# Substitutions in a minibinder against a phospholipase D-like protein

The target is a phospholipase D-like domain-containing protein from an unclassified Xanthobacter, possibly a single domain of it: MAISRTATGAFVALSLALALPLPPAWAEPAAPMIELHYAPAEDLERIDVALIGSARASIDMAAYFLTDPAVIDALLEAVKRGVAVRVVLDPTHEQAYALLAPLGERVRKKPHRPIMHLKAFAVDGKVLRTGSANFSANALKQQDNDLVILRDPALAKAYLEDYERIWNGAAPLQ

The starting binder has 76 residues: DDEDEKNSKFFSKEVYRALKKLSKVFEKYDDKLDDAYEKYEDDDELEKKIKEINKETKEDSKDLMKEYKKLLKEQQ

Computed backbone of the complex, before any changes:
């Protein structure tokens, strides 16, 4: 005994409210807009290496001292990934320039005055690292120093505008 | 740091170790360069002092620099 019922052809306009999936519990939280870190309680070397490792397009560094092996390694690895790396240095650490030889023409020295006392870099023109810590093992791990991360494209842009002035006035290492 | 040495991505372990030794030598002279900037207001005196400090640094790092350059070349 089969009862055949003619289905009423109701056209249902399917309105899907797309429920975005919740991120997985293991997904990393969004990085804060402002981070402030202090040595020696925190290892600032790791923080700088991680920032440099996150670069996809560019790194623009202004440094008073750049002697930290892990930071130098990270910069060279970024070059190997195709990241555009620039480093402008204070002119006083001539012997340390040899550590940077593999960076080649990506490194410049500015005139003695005013002193290059920045300890800063921009990542992808969008994230600014600054603070008191020179890029040396002592400054990043042993001394009382701060490190500030600013994930603010307007602040990174302001830094890069000043950076271009310094860069254009700087010369290649010998 | 031994962990940084194991995790270096560009430098071989041997090159990275040599770089660490050089970096320690150069850090000894960082304070001297800071002191020169604070002490000498005259540009000619400052430049002379900076040259003296760099000469001392070159002498103290000479053998380590030769080792670093040799190992770096071998890494290619």
């Amino acid at each position: 005994m089969a009862i055949s019922r003619t289905a009423t052809g109701a056209f249902v306009a399917l309105s899907l409210a797309l429920a975005l999936p919740l991120p997985p519990a293991w997904a990393e939280p969004a990085a804060p807009m402002i981070e402030l870190h202090y040595a020696p309680a925190e290892d600032l070397e790791r923080i700088d290496v991680a920032l440099i490792g996150s670069a996809r397009a560019s790194i623009d560094m202004a440094a008073y001292f750049l002697t930290d092996p892990a930071v130098i390694d990270a910069l060279l690895e970024a070059v190997k990934r195709g990241v555009a790396v620039r480093v402008v240095l204070d002119p006083t650490h001539e012997q340390a320039y040899a550590l940077l030889a593999p960076l080649g023409e990506r490194v410049r020295k500015k005139p003695h005055r005013p002193i290059m006392h920045l300890k800063a870099f921009a990542v992808d023109g969008k994230v600014l690292r600054t603070g008191s810590a020179n890029f040396s093992a002592n400054a990043l791990k042993q001394q009382d120093n701060d490190l500030v991360i600013l994930r603010d494209p307007a602040l990174a842009k302001a830094y890069l505008e000043d950076y271009e002035r310094i860069w254009n006035g700087a010369a290649p290492l010998q | 740091d031994d962990e940084d040495e194991k995790n270096s991505k560009f430098f071989s372990k041997e090159v990275y170790r040599a770089l660490k030794k050089l970096s320690k030598v150069f850090e000894k002279y960082d304070d001297k360069l800071d002191d020169a900037y604070e002490k000498y207001e005259d540009d000619d005196e400052l430049e002379k002092k900076i040259k003296e400090i760099n000469k001392e640094t070159k002498e103290d790092s000479k053998d380590l620099m030769k080792e670093y350059k040799k190992l770096l070349k071998e890494q290619q």

The site on the target includes a nonpolar surface formed by P69, I72, L76, A96, A98 and L99, bordered by the acidic D73 and E77. Further along lie the loop residues Y64, F65 and H93 and the stretch from S136 to N138. The binder meets this site with a short first helix, a loop and two longer helices.

All structures and binding effects described here are computed, and none is measured. Each mutant carries two substitutions in the binder and is compared with the best design so far, initially the starting design.

## F10→D and L72→F

F10, in the binder's loop, rests against target L76 and hydrogen-bonds through its backbone to D73. L72, in helix 3, touches target P102.

Predicted affinity falls sharply, and both substitutions are discarded. The mutant cannot be placed reliably on the target. An aspartate near the target's D73 and E77 is plausibly repelled, although the bulkier F72 may contribute.

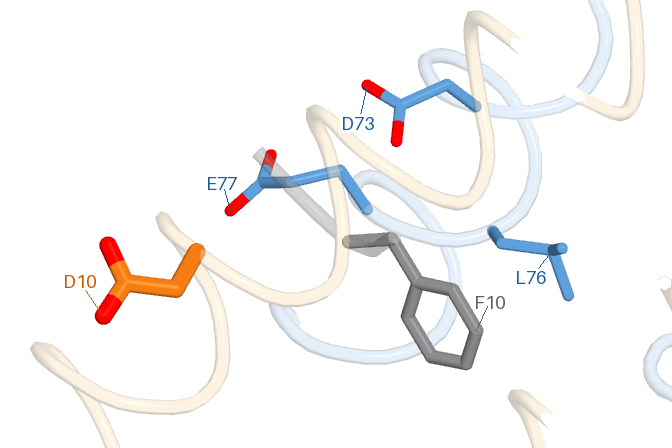
F10→D is overlaid on the starting pose near target D73, L76 and E77, with the old side chain gray, the new one orange and target residues blue. These views use one predicted model apiece and draw its polar contacts as dashes; some don't hold up in repeat predictions, and the text doesn't count them.

## E27→Y and Y68→R

E27, in helix 2, lies against target residues S136 to N138 and accepts hydrogen bonds from the backbone of A137 and N138. Y68, in helix 3, covers target L99 and bonds to its backbone.

This mutant is expected to be a much weaker binder and is dropped. Y27 contacts and bonds to N138 but loses the backbone bonds, while R68 only grazes A98. Glutamate probably suits the start of this target helix, where backbone NH groups favor a negative charge.

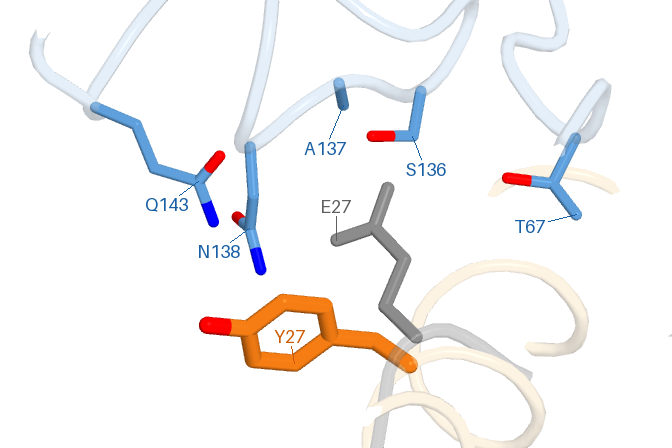
E27→Y is shown with target T67, S136, A137, N138 and Q143.

## D4→L and L19→E

D4, in helix 1, forms a salt bridge with target K141 but sits close to the like-charged E45. L19, in helix 2, nestles among target P69, I72 and L99.

The pair lowers predicted affinity and is not kept. L4 meets target E45, V49 and A70 at the expense of the salt bridge. E19 retains only L99, and binder S23 and Y68 lose their bonds to the target backbone. Placing a charge on a nonpolar surface is the likely cost.

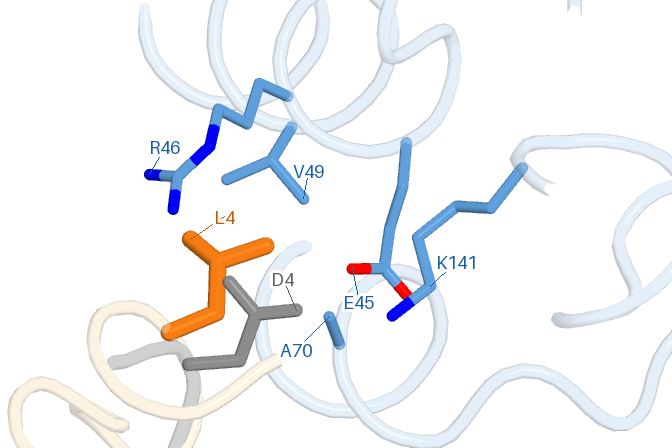
D4→L appears beside target E45, R46, V49, A70 and K141.

## F11→W and D43→P

F11, in the loop, lies against target I72, D73 and L76, with its backbone bonded to D73. D43, in helix 3, forms a salt bridge with target R113.

A weaker binder is expected, so the starting design stands. W11 reaches target P102 but gives up I72 and the backbone bond, and P43 merely brushes R113. The larger ring may fit poorly, though the lost salt bridge could also explain the result.

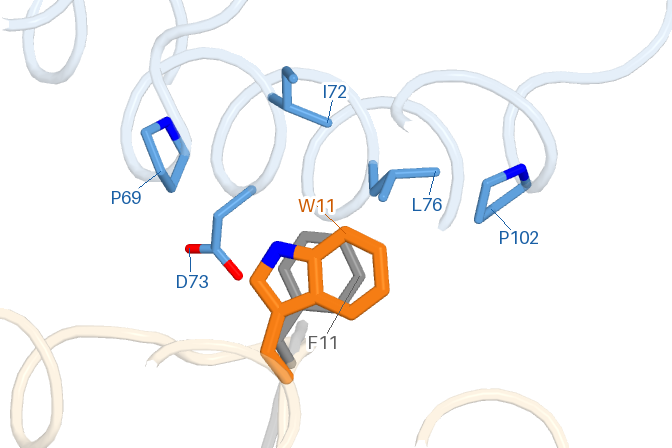
F11→W is shown among target P69, I72, D73, L76 and P102.

## E27→L and Y68→F

Both original side chains hydrogen-bond to the target backbone, E27 at A137 and N138, and Y68 at L99.

Predicted affinity falls, and neither substitution is retained. L27 still touches target N138 and F68 still covers L99, but neither side chain can form the original bonds. Nonpolar contact alone seems an inadequate replacement at one or both positions.

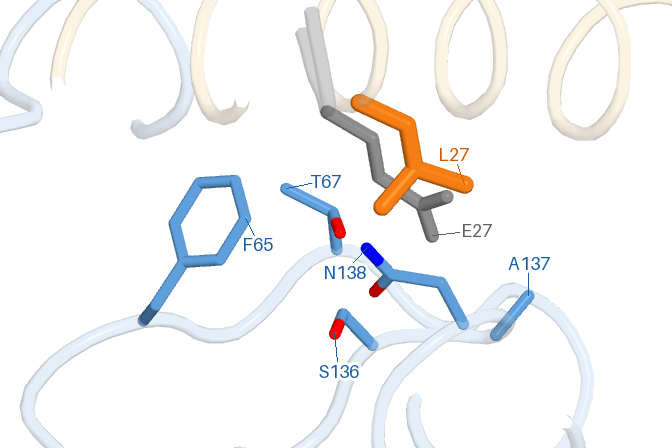
E27→L is shown with target F65, T67, S136, A137 and N138.

## F11→T and I50→V

F11 supplies the ring against target I72 and L76, while I50, in helix 3, touches target T92.

The mutant is set aside after a steep fall in predicted affinity. V50 preserves its contact. T11 hydrogen-bonds to target D73 but leaves I72 and L76, and binder D4 loses its salt bridge. Threonine is probably too small and polar to replace the ring.

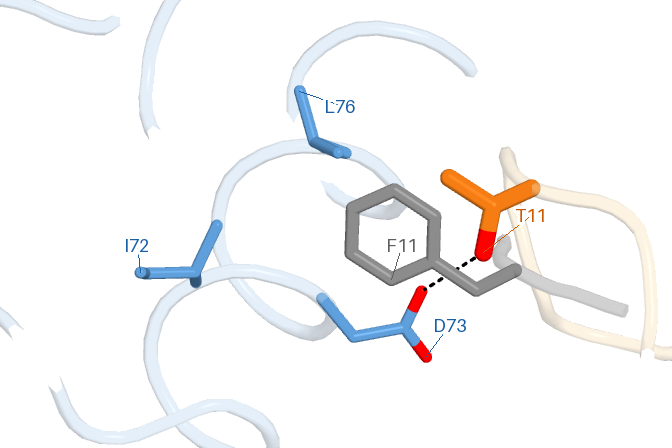
T11 replaces F11 beside target I72, D73 and L76.

## F11→E and K58→I

Here the ring facing target I72, D73 and L76 becomes an acid. K58, in helix 3, originally lies along target Q95.

Expected to be a far weaker binder, this mutant is also discarded. No dependable bound arrangement emerges. Glutamate would remove nonpolar contact and bring negative charge toward target D73, though the effect of I58 cannot be separated.

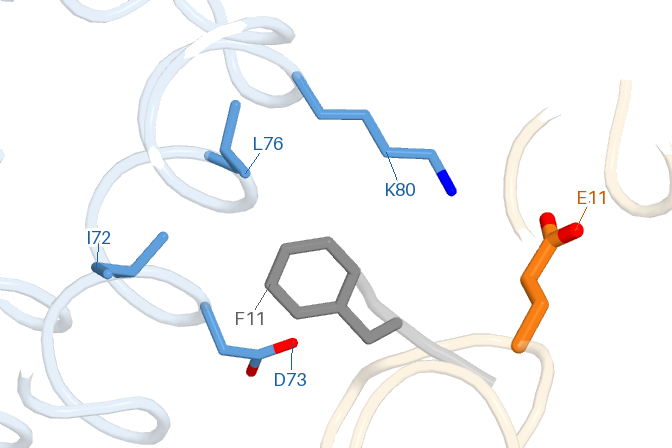
F11→E is overlaid on the starting pose near target I72, D73, L76 and K80.

## D34→V and M65→Y

D34, in helix 2, hydrogen-bonds to target Y64. M65, in helix 3, rests on target A98.

Predicted affinity falls, leaving the best design so far unchanged. Both new side chains keep the same neighbors, but V34 cannot make the hydrogen bond. Binder E27 also trades its hold on N138 for a bond to T67. The contacts do not single out a cause.

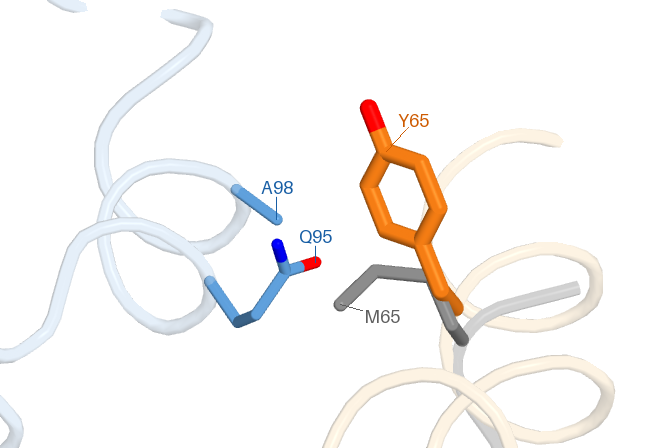
M65→Y is shown next to target Q95 and A98.

## F10→L and D34→F

F10 presents its ring to target L76, and D34 bonds to target Y64. Both replacements are nonpolar.

The result is a large fall in predicted affinity, and neither is adopted. The mutant's position on the target is uncertain. Position 10 may need a ring, or F34 may be too bulky for a spot that held a small polar group.

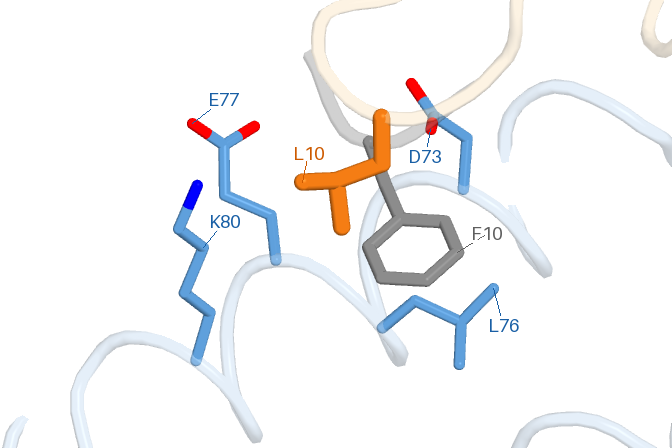
F10→L appears with target D73, L76, E77 and K80.

## F11→N and K20→I

F11, against target I72 and L76, becomes a small amide. K20, in helix 2, originally touches target P69.

This pair is expected to make a much weaker binder and is rejected. Again, no trustworthy complex is obtained. Asparagine is uncharged, so the results at position 11 suggest that losing the ring matters even without repulsion, although every such mutant carries a second substitution.

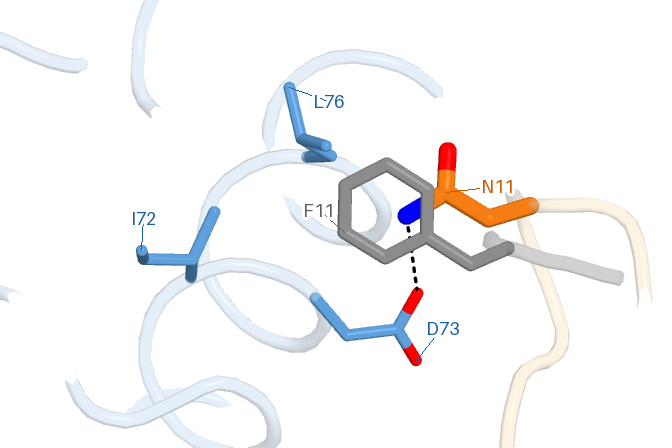
F11→N is shown against target I72, D73 and L76.

## S8→A and D30→F

S8, in the loop, makes only glancing contact with target D73. D30, in helix 2, lies against target F65.

Predicted affinity rises, and the mutant becomes the best design so far. A8 remains peripheral, whereas F30 meets target Y64, F65 and H93. A ring probably suits this aromatic cluster better than a carboxylate does, making D30→F the likelier contributor. Nearby, binder E27 gains a bond to target T67.

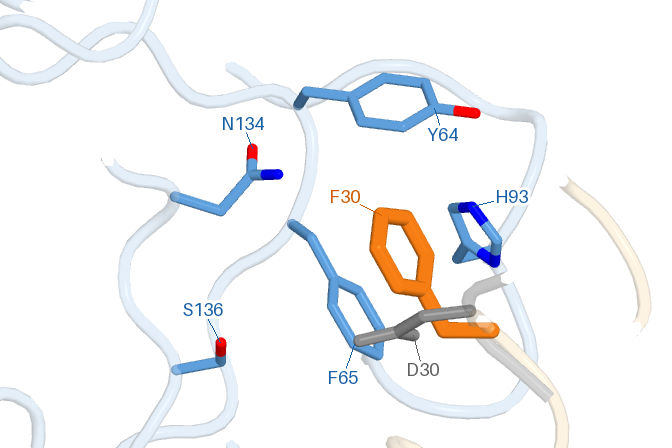
D30→F is shown with target Y64, F65, H93, N134 and S136.

## F10→Y and S61→A

In the updated design, F10 touches target L76 and E77 and bonds through its backbone to D73. S61, in helix 3, has no persistent target contact.

The mutant is expected to be a stronger binder, and both substitutions are carried forward. Y10 keeps the earlier contacts and reaches target K80. Unlike aspartate or leucine, tyrosine preserves the ring, and its hydroxyl may suit this charged rim. A61 stays off the interface but could stabilize its helix.

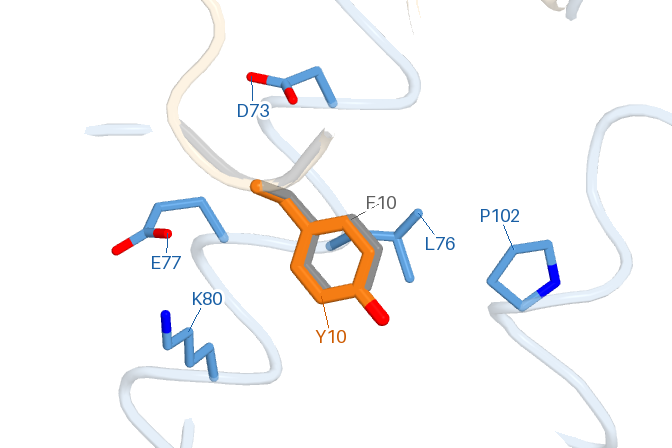
F10→Y appears beside target D73, L76, E77, K80 and P102.

## Y29→W and M65→L

Y29, in helix 2, makes no lasting contact with the target, while M65 touches target A98.

Predicted affinity rises again, making this the best design so far. W29 reaches target H93 and Q95, L65 keeps A98, and binder S23 regains its bond to the backbone of T67. The larger indole plausibly bridges a gap, although leucine may also help by favoring the helix.

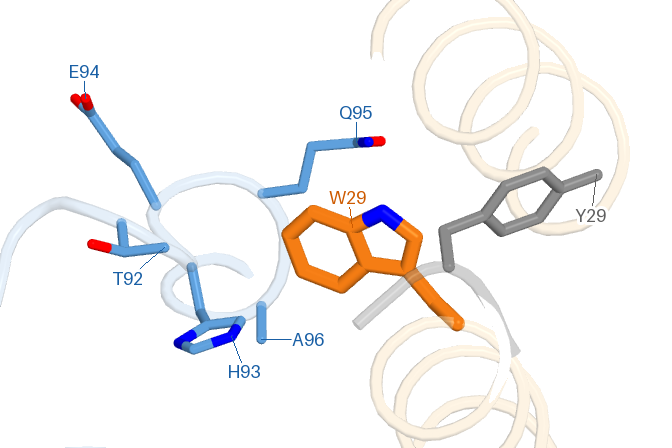
Y29→W is shown alongside target T92, H93, E94, Q95 and A96.

## K9→R and E27→H

K9, in the loop, bonds through its backbone to target D73. E27 now bonds to target T67 as well as the backbone of A137 and N138.

A far weaker binder is expected, and the pair is dropped. R9 keeps its bond and adds contact with target E77, but H27 only skims F65 and S136. Like tyrosine and leucine, histidine fails to reproduce the glutamate's backbone bonds, which probably explains the fall.

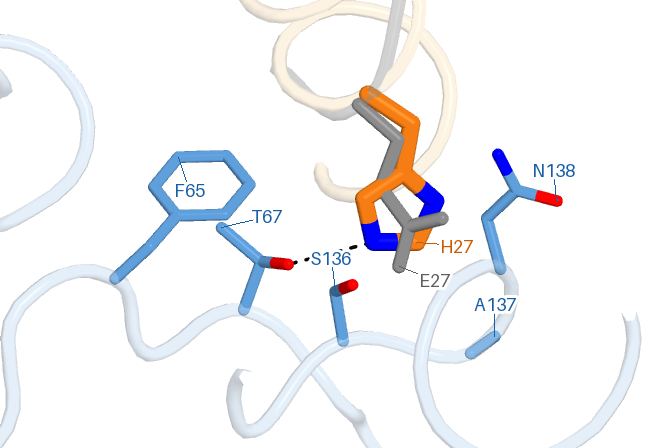
E27→H is shown with target F65, T67, S136, A137 and N138.

## F26→G and K58→A

F26, in helix 2, covers target Q95, A96 and L99. K58 is linked to target Q95 by a backbone hydrogen bond.

Predicted affinity falls steeply, so neither substitution is kept. G26 has only a faint contact with target F65, and A58 has no stable partner. Glycine probably leaves a cavity and loosens the helix, with the loss at position 58 perhaps adding to the cost.

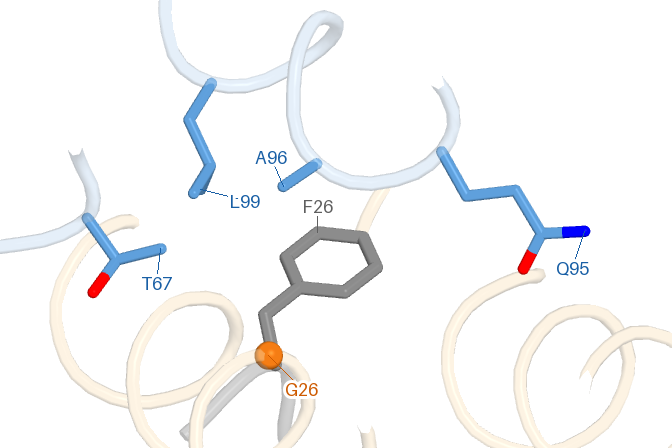
F26→G is shown near target T67, Q95, A96 and L99.

## What the target asks of a binder

The best design overall combines S8→A, F10→Y, Y29→W, D30→F, S61→A and M65→L. Its interface is modelled with confidence, and it is expected to be a much stronger binder than the starting design.

Its sequence is: DDEDEKNAKYFSKEVYRALKKLSKVFEKWFDKLDDAYEKYEDDDELEKKIKEINKETKEDAKDLLKEYKKLLKEQQ

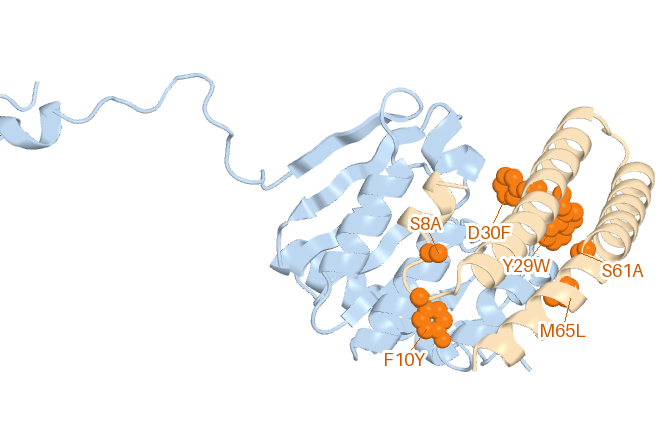
The final complex shows the target in pale blue and the binder in pale orange, with side chains that differ from the start as orange spheres.

Because the substitutions come in pairs, individual preferences remain inferences. The predictions favor a nonpolar center, with binder F11 against target I72 and L76, L19 among P69, I72 and L99, and F26 over A96 and L99. They also favor aromatic side chains around it: Y10 toward target L76 and K80, W29 against H93 and Q95, and F30 beside Y64 and F65.

The favored polar contacts are specific. Binder E27 bonds to the backbone of target A137 and N138, Y68 bonds to the backbone of L99, and the loop backbone at positions 9 to 11 engages D73.

The predictions argue against acids at binder positions 10, 11 and 19, small side chains at 11 and 26, and replacing the glutamate at 27. Extra bulk appears useful where it adds contact, as at 29 and 30, but not where it displaces existing contacts, as tryptophan does at 11.